Designing a minibinder for a winged helix-turn-helix regulator

The target is a winged helix-turn-helix transcriptional regulator from a Chloroflexota bacterium.

Target sequence: MPVATPDDIFTAIAHPVRRSLLDTLAAGAQPVNKLARRYHMSRPAISQHLRVLLDAGLVEGHRDGRTNSYVLRPDGLVQVHDWLDKYEELWHERLGRLGRYLDRAATRPKRRK

Starting binder sequence: SKEQKEAKKLIEKMAAVTKKMKSATPKEIEEMLDFFGFLKRLLKVVEKSKLSPKTKMKAAKSILFLAVMGFEMNQ

Predicted starting complex, target first:
């Protein structure tokens, strides 16, 4: 199975609910039922968010009695670096675009369209 | 190291972008600050983790690249 790409990981963290979930799971493992209550979401809805994070390698699941618990995987972020190391030309192009944007940002920081 | 110097330059460029985006709409600013604020918190998690210093640096570079992707999303 291929590892998660930077696009997969970016998509996983682009949603504010999933960013909040990662903040919560960074403090310790949490059962799915407790997360559903905290976020005022149905069990299936919270499970869909957790699946996206799991598939991106950002969390791991553990069986905790009769429920599954999830916790943040800090080393999951290394996947982005390992991808970048493998495809160096692509990420140098993206960094170059950021550099050019920063050089121009003094007058127009946003695109108008 | 070379890697540390490159990461520091990217962080400095990101800070300049954030400062200069004051002309964005209030909603756009809030969304950008939420995302970059999350990335900063994630960096703290990495720094406090039990990962080796080399692995921490790799994770930090990953976070910086995700910030670059967030910048491209707003282009």
């Amino acid at each position: 199975m291929p590892v998660a790409t930077p696009d997969d990981i970016f998509t996983a963290i682009a949603h504010p609910v999933r960013r909040s979930l990662l903040d919560t799971l960074a403090a310790g493992a949490q059962p799915v039922n407790k997360l559903a209550r905290r976020y005022h979401m149905s069990r299936p809805a919270i499970s869909q968010h957790l699946r996206v994070l799991l598939d991106a390698g950002l969390v791991e699941g553990h069986r905790d009695g009769r429920t599954n618990s999830y916790v943040l995987r800090p080393d999951g972020l290394v996947q982005v670096h390992d991808w970048l190391d493998k495809y160096e030309e692509l990420w140098h192009e993206r960094l170059g675009r950021l550099g050019r944007y920063l050089d121009r940002a003094a007058t127009r920081p946003k695109r108008r369209k | 190291s070379k890697e540390q110097k490159e990461a520091k330059k990217l962080i400095e460029k990101m800070a300049a972008v954030t400062k200069k985006m004051k002309s964005a709409t209030p909603k756009e600013i809030e969304e950008m600050l939420d995302f970059f604020g999350f990335l900063k918190r994630l960096l703290k998690v990495v720094e406090k983790s039990k990962l080796s210093p080399k692995t921490k640096m790799k994770a930090a570079k990953s976070i910086l690249f995700l910030a670059v992707m967030g910048f491209e999303m707003n282009q």

All structures here are computer models, and the effects on binding are predicted from them rather than measured.

Q: Do the binder mutations Lys58Ser and Ser62Trp reduce predicted binding to the target?

A: Yes, they reduce it, so the starting design remains the template, the best so far and the base for further mutations. In the binder's third helix, Lys58 lies against target Val78 and His81, while Ser62 touches target Leu77 and Val80 and hydrogen-bonds to the backbone of Leu77 and His81. The variant cannot be placed reliably. Tryptophan may be too bulky here, though shortening Lys58 could also matter.

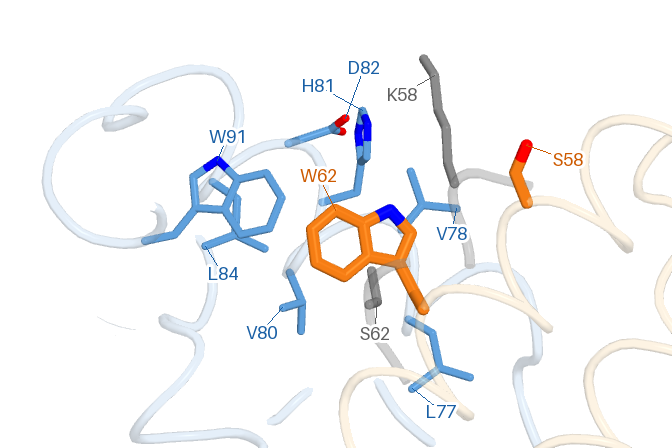
Ser62Trp and Lys58Ser overlaid on the template's pose near target Leu77, Val78, Val80 and His81, with old side chains gray, new ones orange and target residues blue. Only one of the repeated predictions is pictured each time, with dashes for its possible hydrogen bonds; the description keeps to bonds found in a majority of the models.

Q: Is predicted binding stronger or weaker with Leu42Ala and Leu51Trp?

A: Weaker. Leu42, in the binder's second helix, rests on target Leu77, which alanine no longer holds. In the following loop, Trp51 keeps the contact with target Pro74 but trades Asp75 for Val78. The binder shifts, and other contacts go, including its Val45 against target Ala26. Either change in size could be responsible.

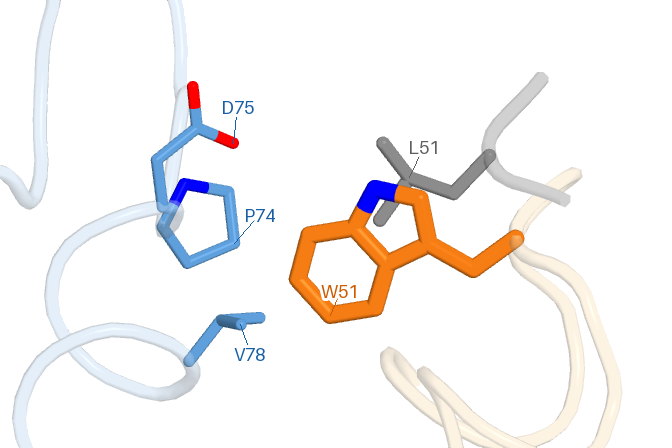
Leu51Trp beside target Pro74, Asp75 and Val78.

Q: Are Phe38Val and Phe71Met a predicted upgrade over the template?

A: No, they are a large downgrade. Phe38 in the second helix spreads across target Ile13, Arg19, Leu22 and Asp23, whereas Phe71 in the third has no stable contact in this template. The variant has no dependable pose, but a plausible explanation is that valine cannot cover the patch as the ring does.

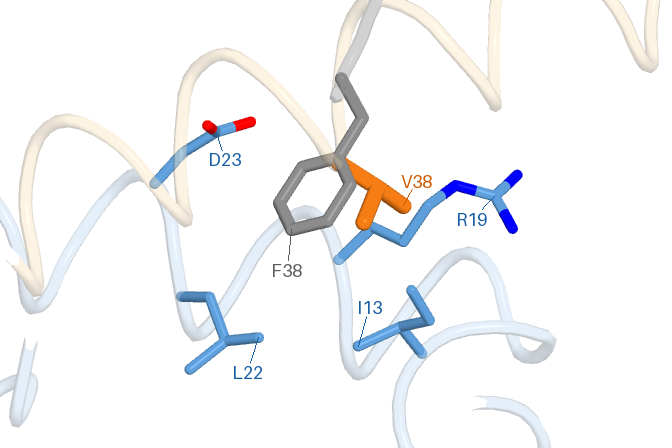
Phe38Val overlaid on the template's pose, with target Ile13, Arg19, Leu22 and Asp23.

Q: Suppose I drop the design with Phe35His and Leu66Phe. Would I miss a better predicted binder?

A: No, drop it; predicted binding falls sharply. Phe35 in the second helix and Leu66 in the third both press on target Phe10 and Ile13. Histidine brings polarity to this greasy patch and phenylalanine adds bulk. Either might explain why the model finds no convincing placement.

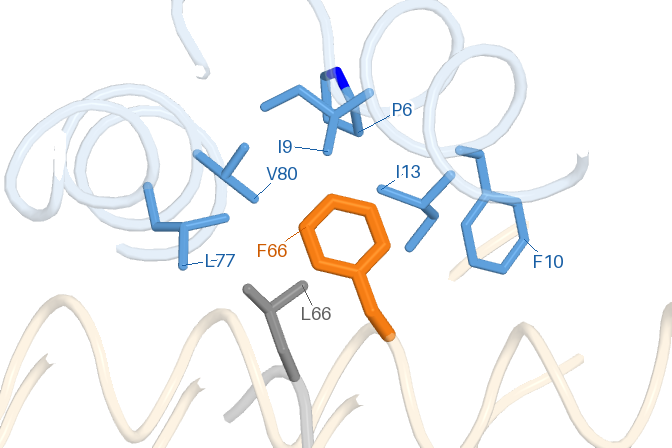
Leu66Phe among target Ile9, Phe10, Ile13 and Leu77.

Q: Do Phe38Gln and Met73Phe reduce computed binding?

A: Yes, greatly, and the pose becomes uncertain. Glutamine replaces the ring covering target Ile13 and Leu22 with a polar amide, while the third helix's flexible Met73, against target Phe10, becomes a rigid ring. Both replacements of binder Phe38 fare badly, which suggests the ring matters, although neither comes alone.

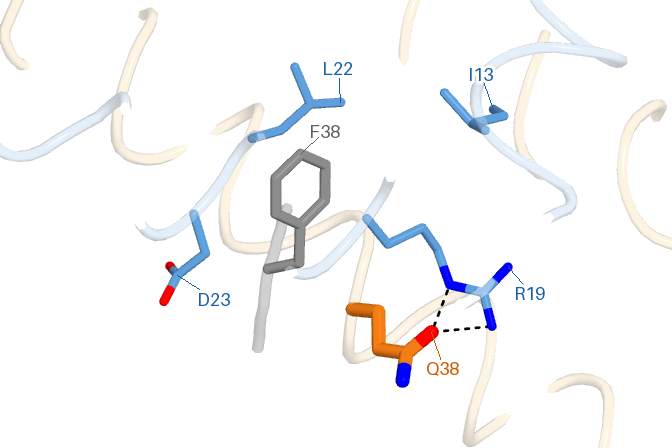
Phe38Gln facing target Ile13, Arg19, Leu22 and Asp23.

Q: Pick the word for predicted binding with Thr25Ser and Lys40Leu: stronger or weaker?

A: Stronger, and this design becomes the template. Neither binder position 25, in a loop, nor 40, in the second helix, holds a target contact before or after, so contacts do not explain the gain. An effect on the binder's own fold is possible.

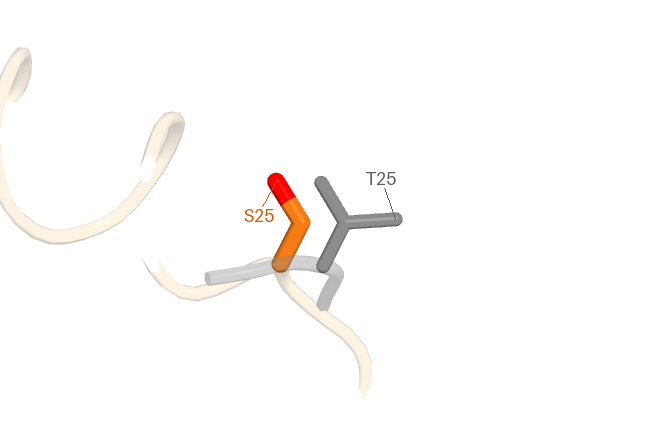
Thr25Ser with the old binder overlaid on the new pose and no target residue near enough to draw.

Q: Is Leu10Phe with Ala59Met an upgrade for predicted binding?

A: No, it is a downgrade. Position 10 in the first helix makes no lasting contact with either side chain. Ala59 in the third helix only grazes the target, and methionine reaches onto target Asp75, Leu77 and Val78. But the pose moves, separating binder Val45 from target Leu72 and binder Ser49 from target Pro74. Those losses may outweigh the local gain.

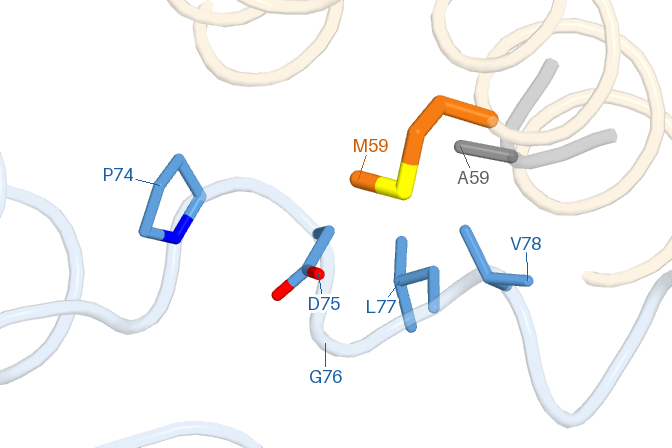
Ala59Met beside the target stretch from Pro74 to Val78.

Q: Would passing over Phe65Tyr with Leu66Asp mean missing a better predicted binder?

A: No, predicted binding declines steeply, and no trustworthy pose emerges. In the third helix, Phe65 nestles against target Pro6, Leu84 and Trp91, and Leu66 against target Ile9 and Phe10. The mutations bring a hydroxyl and a negative charge to this nonpolar surface, where stripping away their water is probably costly.

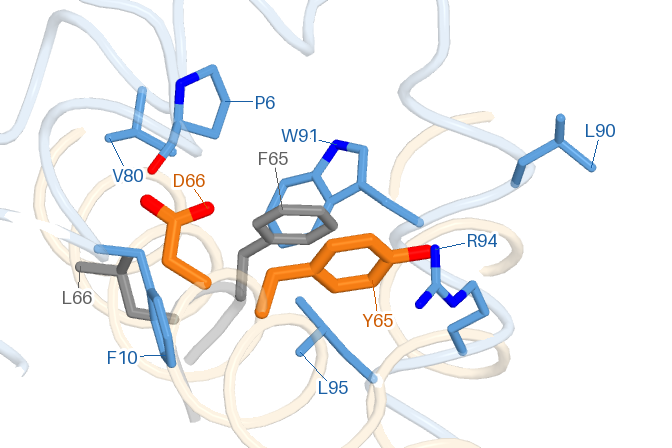
Phe65Tyr and Leu66Asp overlaid on the template's pose near target Pro6, Phe10, Val80 and Trp91.

Q: Do Met14Leu and Phe35Leu reduce predicted binding?

A: No, they increase it, and both enter the template. In the first helix, Leu14 reaches target Leu102, where methionine had no steady partner. Binder Leu10, Val17 and Met32 also pick up target Leu95, Ala106 and Tyr101, respectively. Leu35 gives up target Arg19 but keeps Phe10 and Ile13. Drawing the first helix into the interface may be the benefit, though the mutations are not tested separately.

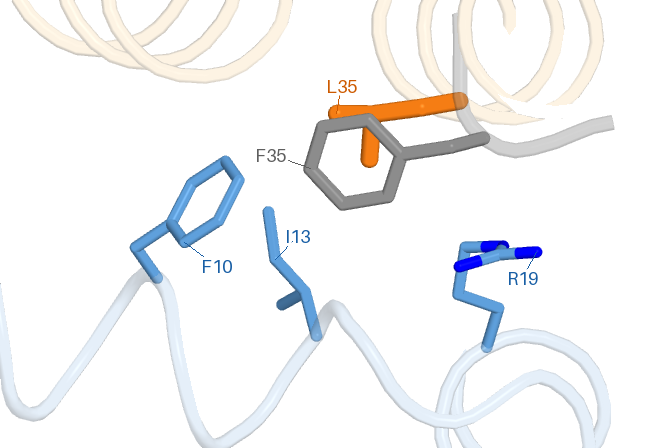
Phe35Leu against target Phe10, Ile13 and Arg19.

Q: With Lys13Ser and Met69Ile, should we expect stronger or weaker binding?

A: Much weaker. Lys13 in the first helix lies on target Leu102 and forms a salt bridge with Asp103; short, uncharged serine does neither. In the third helix, Ile69 keeps target Pro6 and Phe10 but loses Asp7. Binder Leu14, Val17 and Lys20 lose contacts too, suggesting that the first helix loosens.

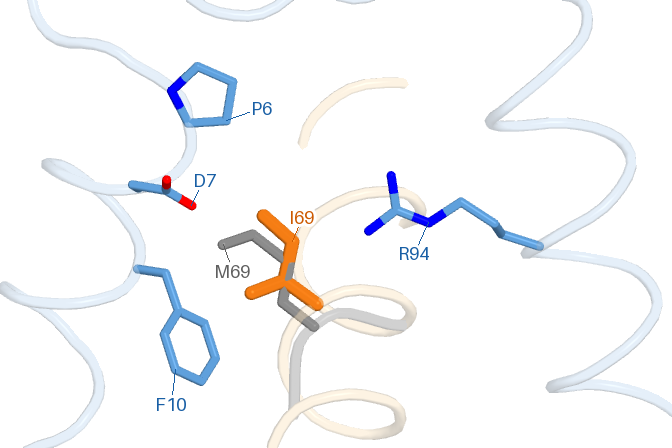
Met69Ile near target Pro6, Asp7, Phe10 and Arg94.

Q: Do Lys61Pro and Phe65Met upgrade the template's predicted binding?

A: No, they are a major downgrade. Pro61 still touches target His81, as lysine does, but proline tends to disrupt helices. Met65 retains target Val80 and Leu84 while losing the ring's reach to Pro6, Trp83, Trp91 and Arg94. First-helix contacts also slip. Both a strained third helix and thinner packing could contribute.

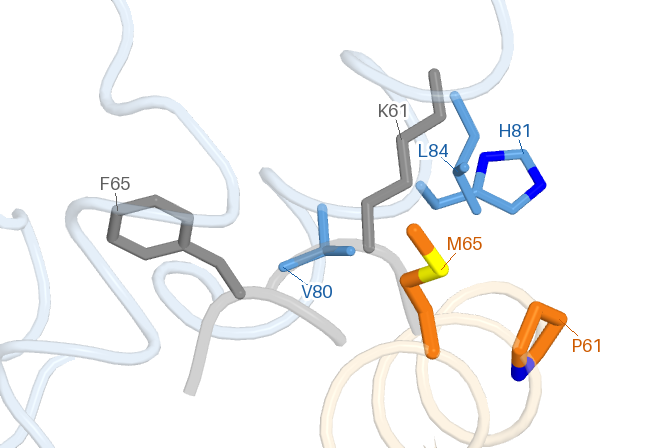
Phe65Met and Lys61Pro by target Val80, His81 and Leu84, with the old binder overlaid on the new pose.

Q: If I leave out Leu35Phe with Ser62Ala, do I miss a better predicted binder?

A: Yes, keep it; it is predicted to bind better and becomes the template. Restoring Phe35 recovers the contact with target Arg19. Ala62 gives up serine's hydrogen bonds yet still fits against target Leu77 and Val80, and nearby binder Ala59 settles onto Leu77. Small, nonpolar and helix-friendly, alanine plausibly suits this spot, but the credit belongs to the pair.

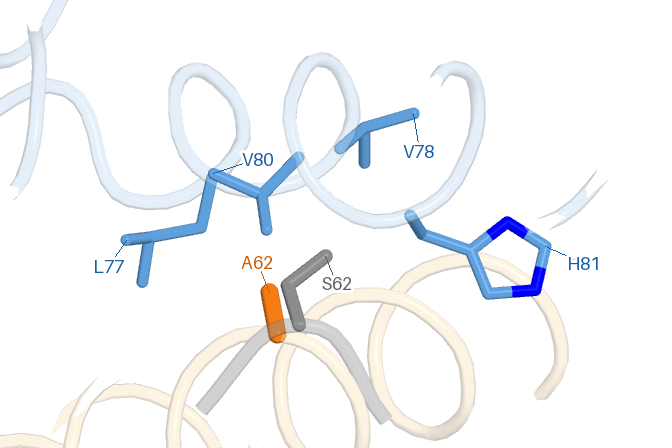
Ser62Ala beside target Leu77, Val78, Val80 and His81.

Q: On this template, do Leu10Phe and Ala59Met reduce predicted binding?

A: Yes, by a wide margin. Binder Leu10 now touches target Leu102, and phenylalanine forfeits that contact. Met59 adds target Val78 to Leu77, but binder Phe38, Val45 and Leu51 lose target Asp23, Ala26 and Pro74, respectively. The pair may cost more this time because Leu10 has a contact to lose.

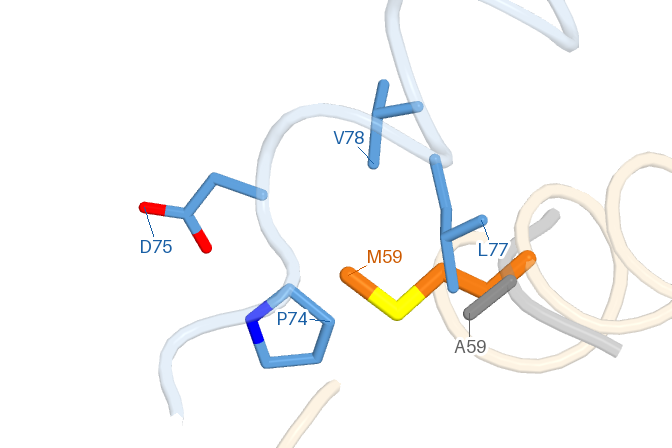
Ala59Met near target Pro74, Asp75, Leu77 and Val78.

Q: Which word fits modelled binding with Ala59Met and Gly70Tyr: stronger or weaker?

A: Neither; it is about equal, and the template stays. Met59 extends beyond target Leu77 to Pro74, Asp75 and Val78. Further along the third helix, Tyr70 leans on target Phe10, which glycine only brushes. Binder Lys58 gains a salt bridge to target Asp82 but leaves Val78, and binder Phe38 and Leu42 lose contacts as well. Gains and losses seem to cancel.

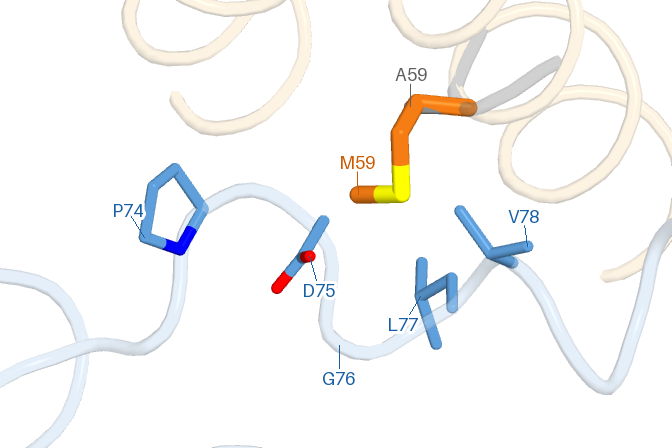
Ala59Met alongside target Pro74, Asp75, Gly76, Leu77 and Val78.

Q: Is the design with Leu10Phe and Leu14Met a predicted upgrade?

A: No, it is a severe downgrade. Both first-helix leucines contact target Leu102, and Leu14 also meets target Leu98. Neither replacement holds on, and binder Lys20 loses its hydrogen bond to the backbone of target Ala106. Since the new residues are also hydrophobic, shape appears to matter here.

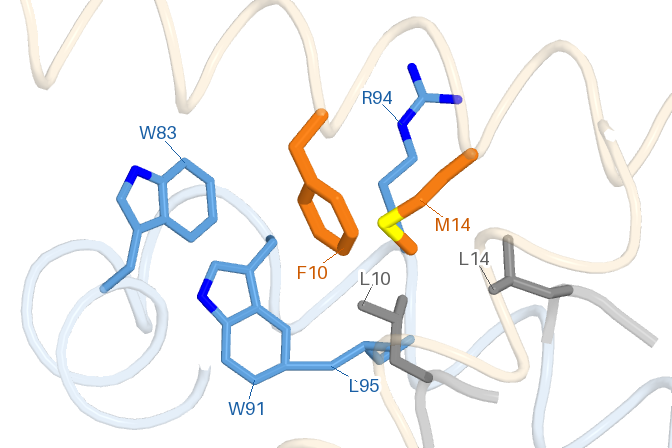
Leu14Met and Leu10Phe with target Trp83, Trp91, Arg94 and Leu95, the old binder overlaid on the new pose.

Q: Would dropping Thr18Val with Ala59Met cost me a better predicted binder?

A: No, it is expected to bind about the same, so the template is unchanged. Position 18 in the first helix has no stable contact either way. Met59 again spreads around target Leu77, but binder Val17, Lys20 and Leu42 lose contacts. These roughly neutral Ala59Met designs point to Leu10Phe as the likelier problem when those two are paired.

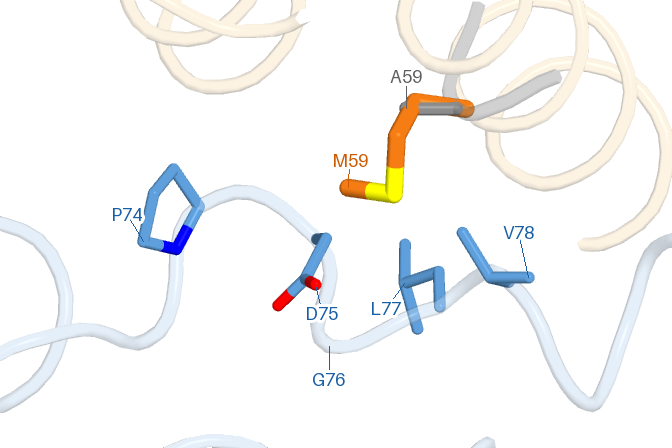
Ala59Met with target residues Pro74 through Val78.

Q: Do Ala62His and Leu66Trp lower predicted affinity?

A: Yes, drastically. His62 hydrogen-bonds to the backbone of target Leu77 and touches Val78, Val80, His81 and Leu84. Trp66 keeps leucine's partners and adds target Leu77. Yet binder Leu42 and Ala59 come off that same leucine, and binder Val45 leaves target Ala26. The larger side chains may prop the surfaces apart despite their own added contacts.

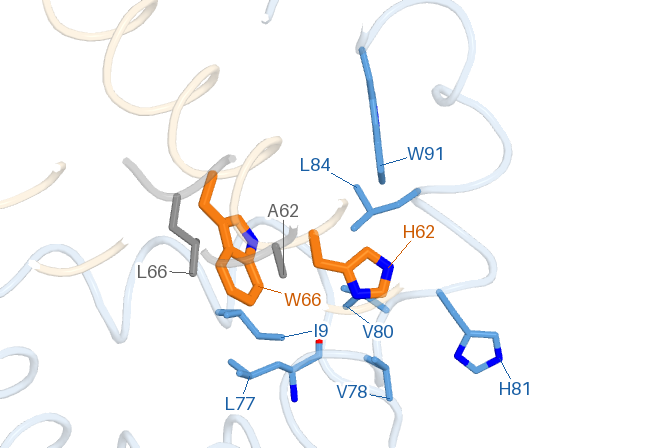
Leu66Trp and Ala62His among target Ile9, Leu77, Val80, His81 and Leu84.

Q: Do Leu39Phe and Leu66Tyr make predicted binding stronger or weaker?

A: Far weaker, with no reliable pose. Leu39 in the second helix just skims target Ile13, while Leu66 fits against target Ile9, Phe10 and Ile13. Adding rings at both may overcrowd the patch. Every design replacing Leu66 fares much worse, though each carries a second mutation.

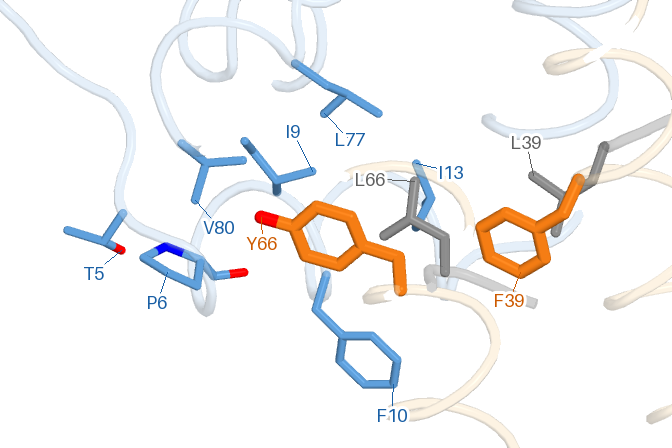
Leu66Tyr and Leu39Phe near target Ile9, Phe10, Ile13 and Leu77.

The best design overall is the template formed by Leu35Phe and Ser62Ala. It differs from the start by Met14Leu, Thr25Ser, Lys40Leu and Ser62Ala, has a confidently modelled interface, and is predicted to bind far better.

Final binder sequence: SKEQKEAKKLIEKLAAVTKKMKSASPKEIEEMLDFFGFLLRLLKVVEKSKLSPKTKMKAAKAILFLAVMGFEMNQ

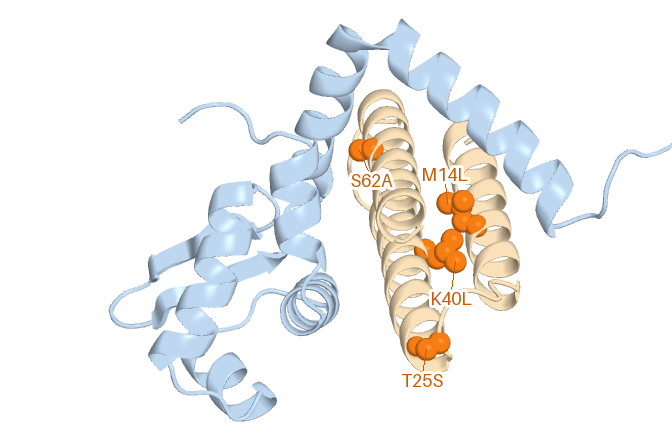
The final complex, with the target pale blue, the binder pale orange and side chains that differ from the start as orange spheres.

The predictions favor a closely fitted hydrophobic center. Binder Phe35, Phe38 and Leu66 cover the region around target Phe10 and Ile13, and binder Phe65 reaches target Trp83, Leu84 and Trp91. Phenylalanine appears preferred at 38 and 65 and leucine at 66, while 35 accommodates either. Facing target Leu77, position 62 seems to need a small residue such as alanine, and enlarging 59 brings no evident benefit.

They also favor an engaged first helix, with binder Leu10 and Leu14 on target Leu102. Salt bridges join binder Lys13, Arg41 and Glu72 to target Asp103, Asp23 and Arg94, respectively, though the latter two bridges go untested. As far as paired mutations can show, the things to avoid are polar groups in the hydrophobic center, proline within the third helix, and large rings at binder positions 10, 62 and 66.